Researcher: The target is acylphosphatase from Dasania: MAEQLSTLHGFVSGKVQGVWFRAFTQQQALAANVCGWAKNLSDGRVEFMLSGAADDLLAVCKALHQGPEHARVDRVDVETLAYKELSGFQIR

The starting nanobody, numbered sequentially rather than by an antibody scheme, is: QVQLVETGGGLVQTGGSLRLSCKASGRTFNIAAMGWFRQAPGKERDFVAKITWSGGSTTYADSVKGRFTISRDNASNMVYLLMNNLKPEDTAVYYCAALLINFRDVTAPRFYDYWGQGTQVTVSS

Co-folded model of the target and the binder:
């Protein structure tokens, strides 16, 4: 089966700001050859965009649901978008 | 840890109805959605229906739309699949599954984190 490229847009809710969540997301994405960005929102959530191979994207999302040591992840909401080629991983 | 137990399977004639039940127990507070899949002999496990834990949004496979209804009871941690107008091609083992990540448009089995043991549904001609 050909490796399908996809783009995911999502939000992480919980105690996810001030706990290095965006840096954790970047680390996980780069290790999985996934590009995108992560951004703190004023409502306390972390917003993310991930582009890459579908199985790699799933692995990153599972890691985000676990979160870094000091985070409490209550919910991860994800939608699929048309593929967007992104480069690197930005913390916004 | 989440445990899922399906009940309600059985033998039914074409045109008949069954209601499947799935009880979720354990650490259920993190469940984003629950769904049903089915696997006929020699085939892959196919998506049937999904309902979100919050809000109750439903998604159905085209092959069952209009005949099957997924529902849930938040208080009892139950999810149901009401199957009407059953056809021989609905014969399969039916599995309850739980999603921890709310993937809005994804129906592939590999995204689901917990699975029940399955309940057999057999539709005779």
């Amino acid at each position: 089966m050909a490796e399908q490229l996809s783009t995911l847009h999502g939000f992480v809710s919980g105690k996810v700001q001030g706990v290095w969540f965006r840096a954790f997301t970047q680390q996980q994405a780069l290790a999985a050859n996934v590009c995108g960005w992560a951004k703190n929102l004023s409502d306390g959530r972390v917003e993310f965009m991930l582009s890459g191979a579908a199985d790699d994207l799933l692995a990153v999302c599972k890691a985000l649901h676990q979160g870094p040591e000091h985070a409490r992840v209550d919910r991860v909401d994800v939608e699929t978008l048309a593929y967007k080629e992104l480069s690197g991983f930005q913390i916004r | 840890q989440v445990q899922l137990v399906e009940t309600g399977g059985g033998l039914v004639q074409t045109g008949g109805s069954l209601r499947l039940s799935c009880k979720a127990s354990g650490r259920t507070f993190n469940i984003a959605a629950m769904g049903w899949f089915r696997q006929a002999p020699g085939k892959e496990r196919d998506f049937v229906a999904k309902i979100t834990w919050s809000g109750g949004s439903t998604t159905y496979a085209d092959s069952v739309k209009g005949r099957f209804t997924i529902s849930r009871d938040n208080a009892s941690n139950m999810v149901y699949l009401l199957m009407n107008n059953l056809k021989p091609e609905d014969t399969a083992v039916y599995y309850c599954a739980a999603l921890l990540i709310n993937f809005r448009d994804v129906t592939a089995p590999r995204f689901y984190d917990y699975w029940g043991q399955g309940t057999q549904v057999t539709v005779s001609s």

Modeller: All structures and binding effects here are computed predictions, not measurements.

Researcher: The first step is Phe103Trp, in the binder's CDR3 loop. Phe103 rests against the target's Leu58, Cys61 and Val78. True or false: this mutation would favor binding.

Modeller: False; predicted binding is essentially unaffected. Tryptophan keeps those contacts and reaches the target's Leu8, while the binder's Ile101 gains contact with Val78. This hydrophobic patch seems to accept a larger ring without rewarding it. The starting design remains the baseline.

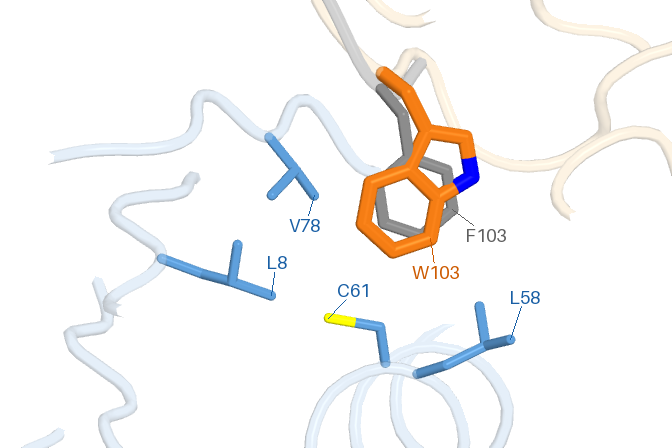
Phe103Trp, with the old side chain in gray, the new one in orange, and the target's Leu8, Leu58, Cys61 and Val78 in blue. Throughout, dashed lines are the polar contacts of just the one model drawn; only those that persist from model to model count as bonds in the text.

Researcher: Next come Ile101Gln and Arg104Trp. Ile101 contacts the target's Cys61, Lys62, His65 and Val76; Arg104 has a backbone hydrogen bond to Val78 and a salt bridge to Glu79. Does the pair raise, lower or preserve binding?

Modeller: It lowers predicted binding sharply, leaving no reliable model of the complex. Burying a polar glutamine could be costly, as could exchanging a charge for a bulky ring, but the effects can't be separated.

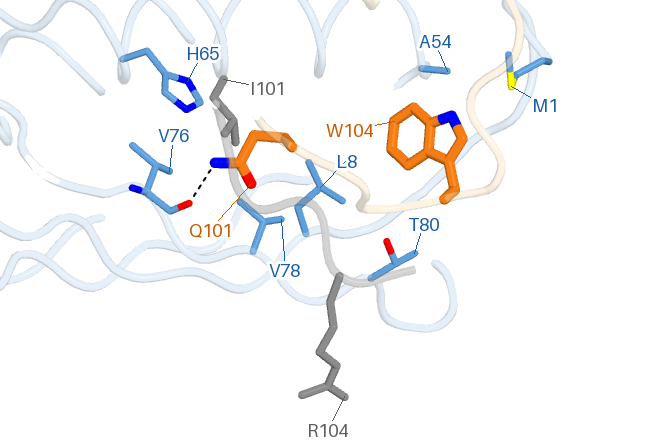
Ile101Gln and Arg104Trp, with target residues including His65, Val76, Val78 and Thr80.

Researcher: The binder's Asn102 makes backbone hydrogen bonds with the target's Val76 and Val78, and also hydrogen-bonds to Asp77. Should Asn102Arg be considered a downgrade?

Modeller: Yes, a predicted downgrade. The backbone pairing survives, but the hydrogen bond to Asp77 goes, and the binder's Arg104 stops packing against Glu79. The new arginine also lies against the target's Arg75, so repulsion probably adds to the cost.

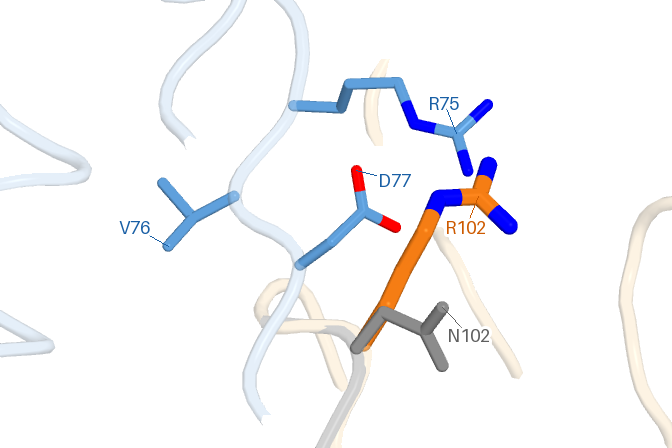
Asn102Arg beside the target's Arg75, Val76 and Asp77.

Researcher: Do Asn102Asp and Arg104Asn, at the residues facing the target's Asp77 and Glu79, make this a better binder?

Modeller: No, a much worse one in the prediction, with no dependable placement on the target. Together they add a negative charge and remove a positive one opposite two acidic residues, which plausibly turns attraction into repulsion.

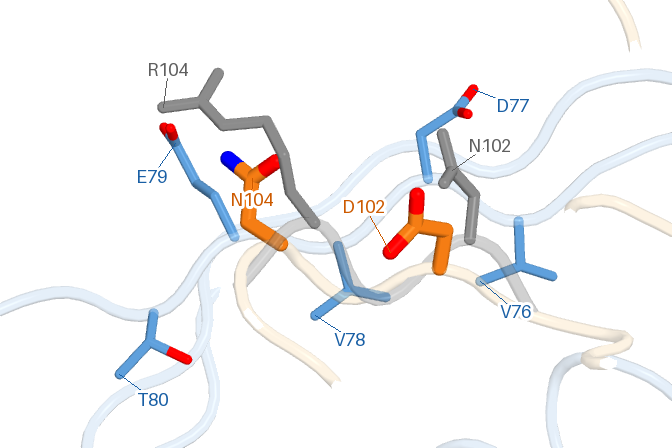
Asn102Asp and Arg104Asn laid onto the baseline's pose, along the target's Val76 to Thr80.

Researcher: Also in CDR3, Val106 has no consistent target contact, and Asp113 only grazes the target's Lys62. Are Val106Ile and Asp113Ser expected to increase affinity?

Modeller: No; a large decrease is expected, and the binding pose becomes uncertain. Such sparse contacts don't explain that. Losing the acid near Lys62 might matter, or the loop's shape might change.

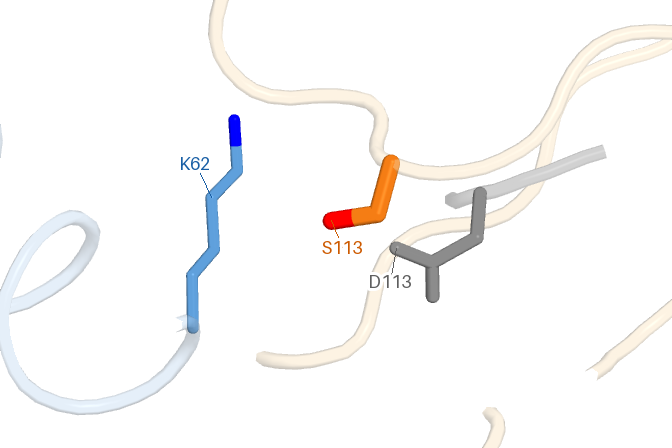
Asp113Ser and the target's Lys62.

Researcher: True or false: Phe103Met, replacing the ring on the target's Leu58, Cys61 and Val78, strengthens binding.

Modeller: False; predicted binding gets much weaker, and no convincing complex emerges. Methionine is hydrophobic but slim and flexible. Since tryptophan is tolerated, the patch probably needs a broad, rigid ring.

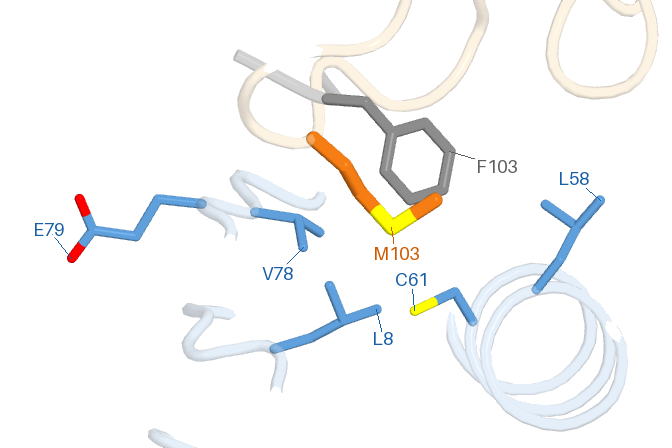
Phe103Met laid onto the baseline's pose, near target residues including Leu58, Cys61 and Val78.

Researcher: Now Leu100Glu with Arg104Lys. Leu100 leans on the target's His65 and hydrogen-bonds to it through the backbone; Arg104 holds Val78 and Glu79. True or false: these would favor binding.

Modeller: True, according to the prediction, and both join the baseline. Glu100 still touches His65, without the backbone bond. Lys104 keeps its backbone bond to Val78 and contact with Glu79, but has no salt bridge, and the binder's Asp105 now sits near the like-charged Glu79. These contacts don't account for the gain. Glutamate may suit a histidine neighbor, but neither mutation can be credited alone.

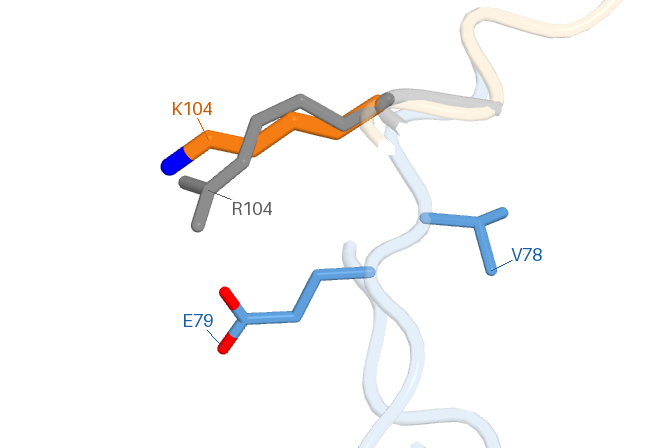
Arg104Lys beside the target's Val78 and Glu79.

Researcher: Take Ile101Leu with Asn102Asp. Ile101 sits among the target's Cys61, Lys62, His65 and Val76, while Asn102 bonds to Val76, Asp77 and Val78. Is binding raised, lowered or preserved?

Modeller: Greatly lowered in the prediction, with no trustworthy pose. Both swaps preserve size, but leucine branches differently and aspartate brings a negative charge toward Asp77. Either could be responsible.

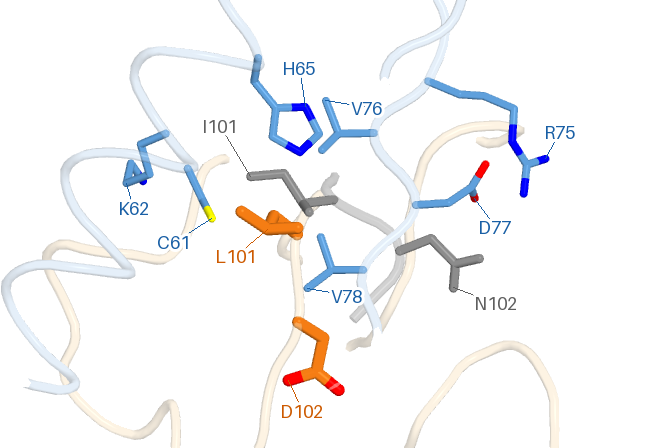
Ile101Leu and Asn102Asp, with target residues including Cys61, His65, Val76 and Asp77.

Researcher: In CDR2, Ser54 just brushes the target's Arg75. Would Ser54Arg be a downgrade?

Modeller: No, essentially a lateral move in predicted binding, so serine stays. The new arginine lies against Arg75, where added contact may offset the repulsion between like charges.

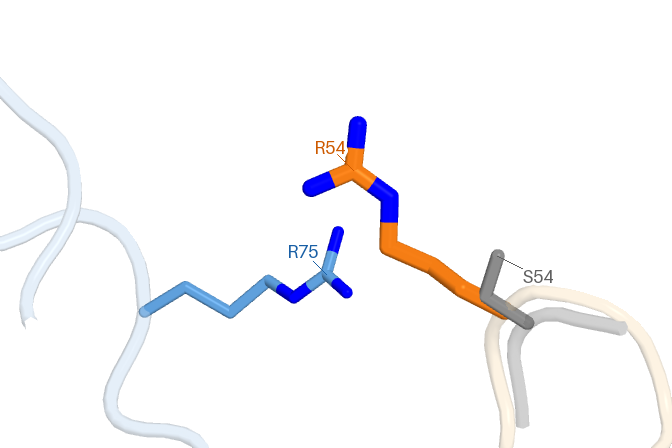
Ser54Arg and the target's Arg75.

Researcher: Do Asn102Phe and Asp105Tyr make a better binder? Asn102 hydrogen-bonds along the target's Val76 to Val78, and Asp105 lies near its Glu79.

Modeller: No, the predicted binder is far worse and has no settled position. Any relief of repulsion at Glu79 is apparently outweighed. Phenylalanine's side chain can't hydrogen-bond to Asp77, though the tyrosine may also contribute.

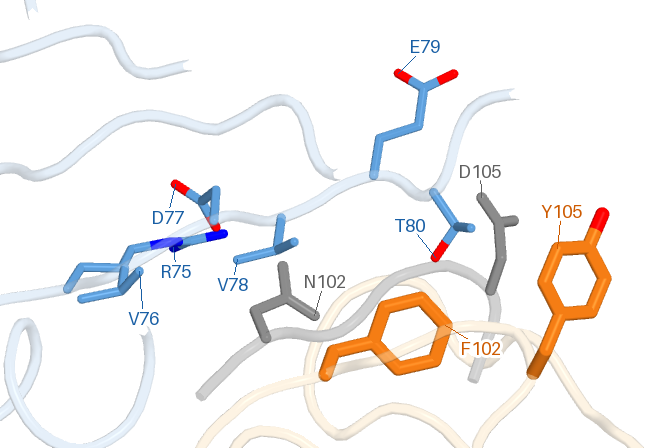
Asn102Phe and Asp105Tyr along the target's Arg75 to Thr80.

Researcher: Is Ile101Tyr alone, at the contact with the target's Cys61, Lys62, His65 and Val76, expected to increase affinity?

Modeller: No; a steep decrease is expected, with no credible bound arrangement. Isoleucine fits where a target helix meets a strand, and that space probably can't accommodate a long aromatic side chain.

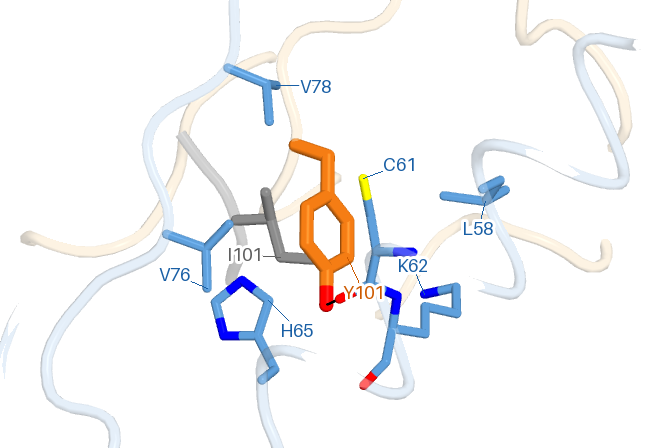
Ile101Tyr among target residues including Cys61, Lys62, His65 and Val76.

Researcher: Phe103 still covers the target's Leu58, Cys61 and Val78. True or false: Phe103Trp strengthens binding on the current baseline.

Modeller: False; predicted binding is essentially unchanged. Tryptophan touches the same residues, and the binder's Asp105 is no longer close to Glu79. Either ring seems to cover the patch adequately, and phenylalanine stays.

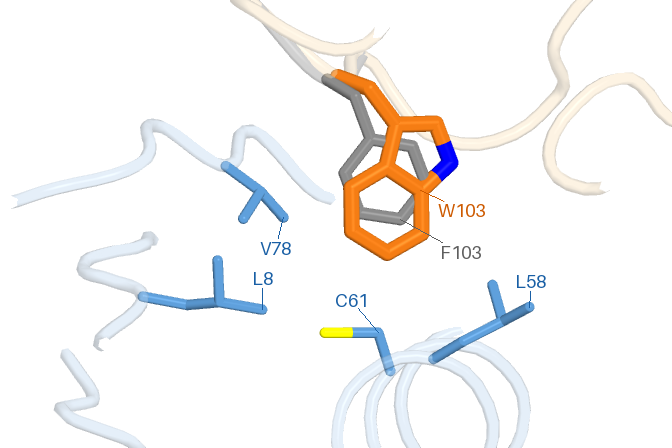
Phe103Trp with the target's Leu8, Leu58, Cys61 and Val78.

Researcher: True or false: Ser54Asp, putting an acid where serine skims the target's Arg75, would favor binding.

Modeller: False; modelled binding stays about level, so the baseline stands. Despite its complementary charge, aspartate makes no lasting target contact. With neither charge helping, this position looks peripheral.

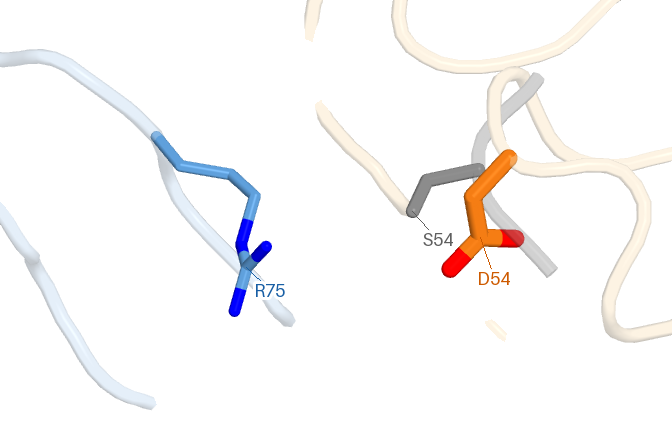
Ser54Asp and the target's Arg75.

Researcher: Does Asn102Trp alone raise, lower or preserve binding, given asparagine's bonds to the target's Val76, Asp77 and Val78?

Modeller: It lowers predicted binding drastically, and the pose is no longer well defined. Every variant replacing Asn102 has fared worse, suggesting that a small, neutral hydrogen-bonding side chain fits best beside Asp77.

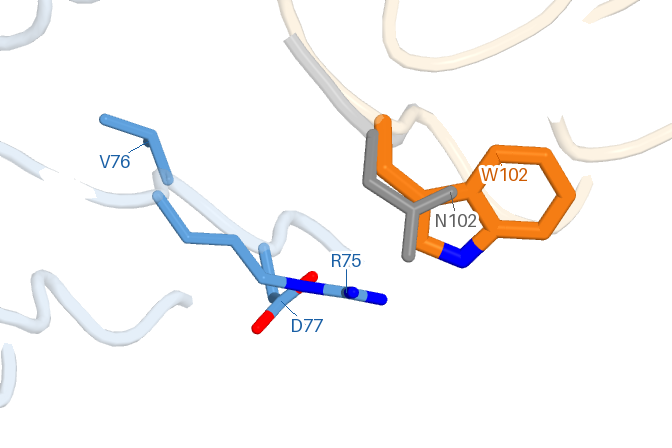
Asn102Trp near the target's Arg75, Val76 and Asp77.

Researcher: Next are Phe103Tyr and Asp113Glu. Phe103 sits on the target's Leu58, Cys61 and Val78, and in this baseline Asp113 forms a salt bridge with Lys62. Is this a downgrade?

Modeller: Yes, the prediction makes it a downgrade. Tyrosine keeps the ring's contacts, but Glu113 hardly reaches Lys62. The longer acid may have the wrong geometry for the bridge, or tyrosine's hydroxyl may sit poorly in a hydrophobic patch.

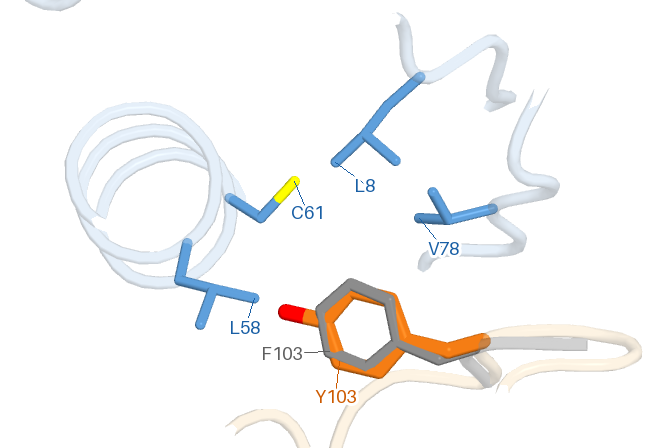
Phe103Tyr with the target's Leu8, Leu58, Cys61 and Val78.

Researcher: Tyr112, in CDR3, has no persistent contact with the target. Does Tyr112Phe make a better binder?

Modeller: Yes, it is predicted to, and it enters the baseline. Phe112 makes no steady contact either, but the binder's Asp105 now touches the target's Thr80. The benefit is presumably indirect, perhaps because removing the hydroxyl lets the loop settle differently.

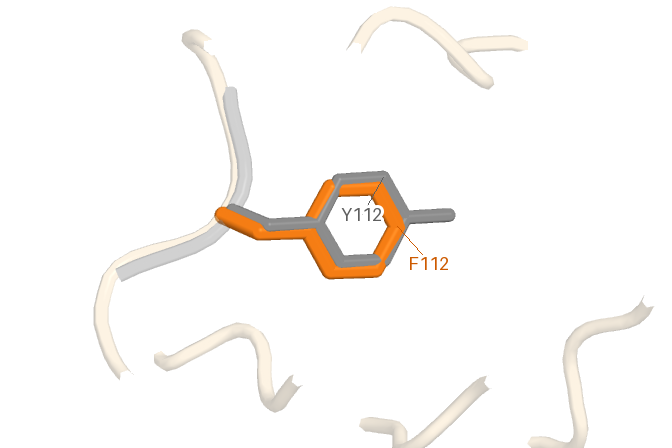
Tyr112Phe, with no target residue close enough to be drawn.

Researcher: Ser54 now lacks any regular target contact. Is Ser54Arg expected to increase affinity here?

Modeller: No; no real change is expected, and serine is retained. Arginine again approaches the target's Arg75, probably with enough room at this edge to avoid serious repulsion.

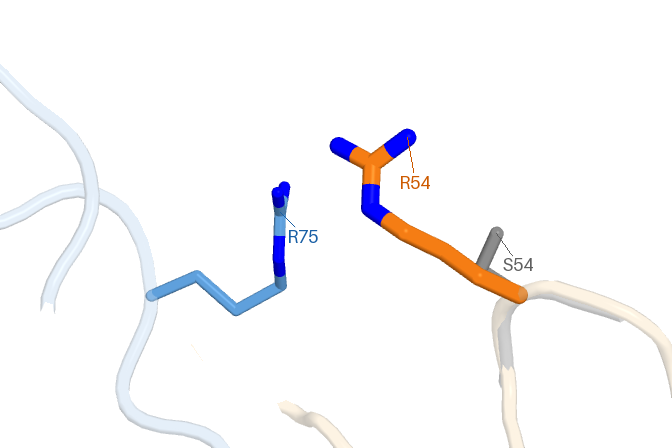
Ser54Arg near the target's Arg75.

Researcher: Consider Phe29Ser in CDR1 with Val106Ile in CDR3. Phe29 has no stable target contact, and Val106 lightly touches the target's Thr80. True or false: they strengthen binding.

Modeller: True, predicted binding improves, and both are carried forward. Ser29 stays off the interface, while Ile106 grazes Leu8 as well as Thr80. A little extra hydrophobic contact could help, but the contacts explain little and Ser29 might act indirectly.

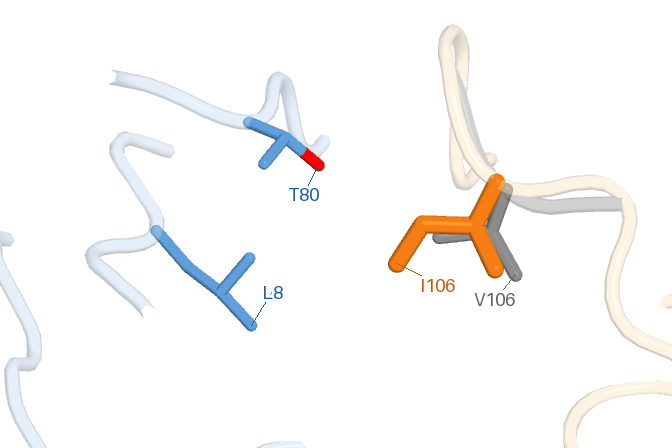
Val106Ile near the target's Leu8 and Thr80.

Researcher: Lys104 has its backbone bond to the target's Val78, and Arg110 forms a salt bridge with Asp55. True or false: Lys104Ile with Arg110Ile would favor binding.

Modeller: False; they strongly disfavor predicted binding. Ile104 keeps the backbone bond and packs against Val78, and Ile110 contacts Leu58. However, the Asp55 bridge disappears, as does the one between the binder's Asp113 and Lys62. The added hydrophobic contact apparently can't replace those charge pairs.

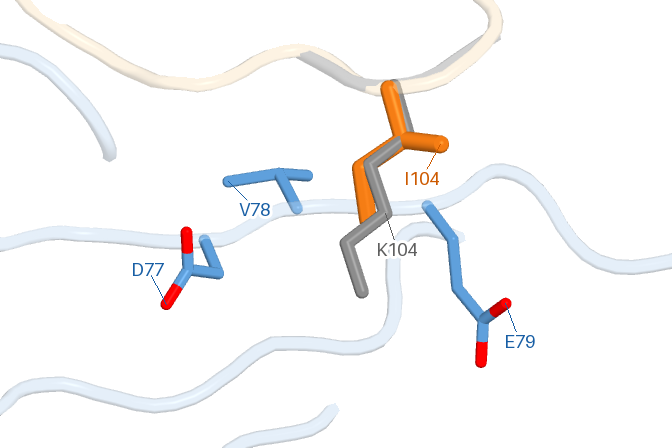
Lys104Ile beside the target's Asp77, Val78 and Glu79.

Researcher: Which design is best overall?

Modeller: The one carrying Phe29Ser, Leu100Glu, Arg104Lys, Val106Ile and Tyr112Phe. It is predicted to bind far better than the start, with a confidently modelled interface: QVQLVETGGGLVQTGGSLRLSCKASGRTSNIAAMGWFRQAPGKERDFVAKITWSGGSTTYADSVKGRFTISRDNASNMVYLLMNNLKPEDTAVYYCAALEINFKDITAPRFFDYWGQGTQVTVSS

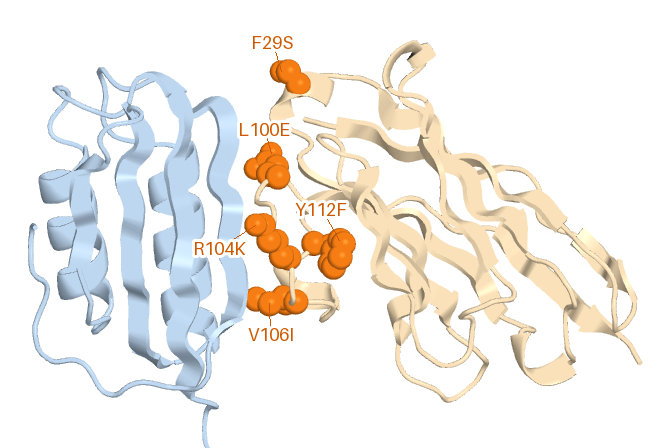
The final complex, with the target in pale blue, the binder in pale orange and the side chains that differ from the start as orange spheres.

Researcher: What does this target want from a binder?

Modeller: The predictions favor a CDR3 that pairs its backbone with the target's Val76 and Val78, through binder positions 102 and 104, while covering the neighboring helix. At the center, they favor isoleucine at 101, asparagine at 102 to bond with Asp77, and phenylalanine or tryptophan at 103 over Leu58, Cys61 and Val78. The binder's Phe111 adds contact with Leu58.

Around that center, they favor the binder's Arg110 opposite Asp55 and its Asp113 opposite Lys62, along with Glu100 by His65 and Lys104 on the strand, though evidence for these comes from paired mutations. Binder position 54 accepts either charge, and small changes outside the center, such as phenylalanine at 112, can help.

They argue against tyrosine at 101, bulky or charged residues at 102, methionine at 103, and trading the flanking salt bridges for hydrophobic contact.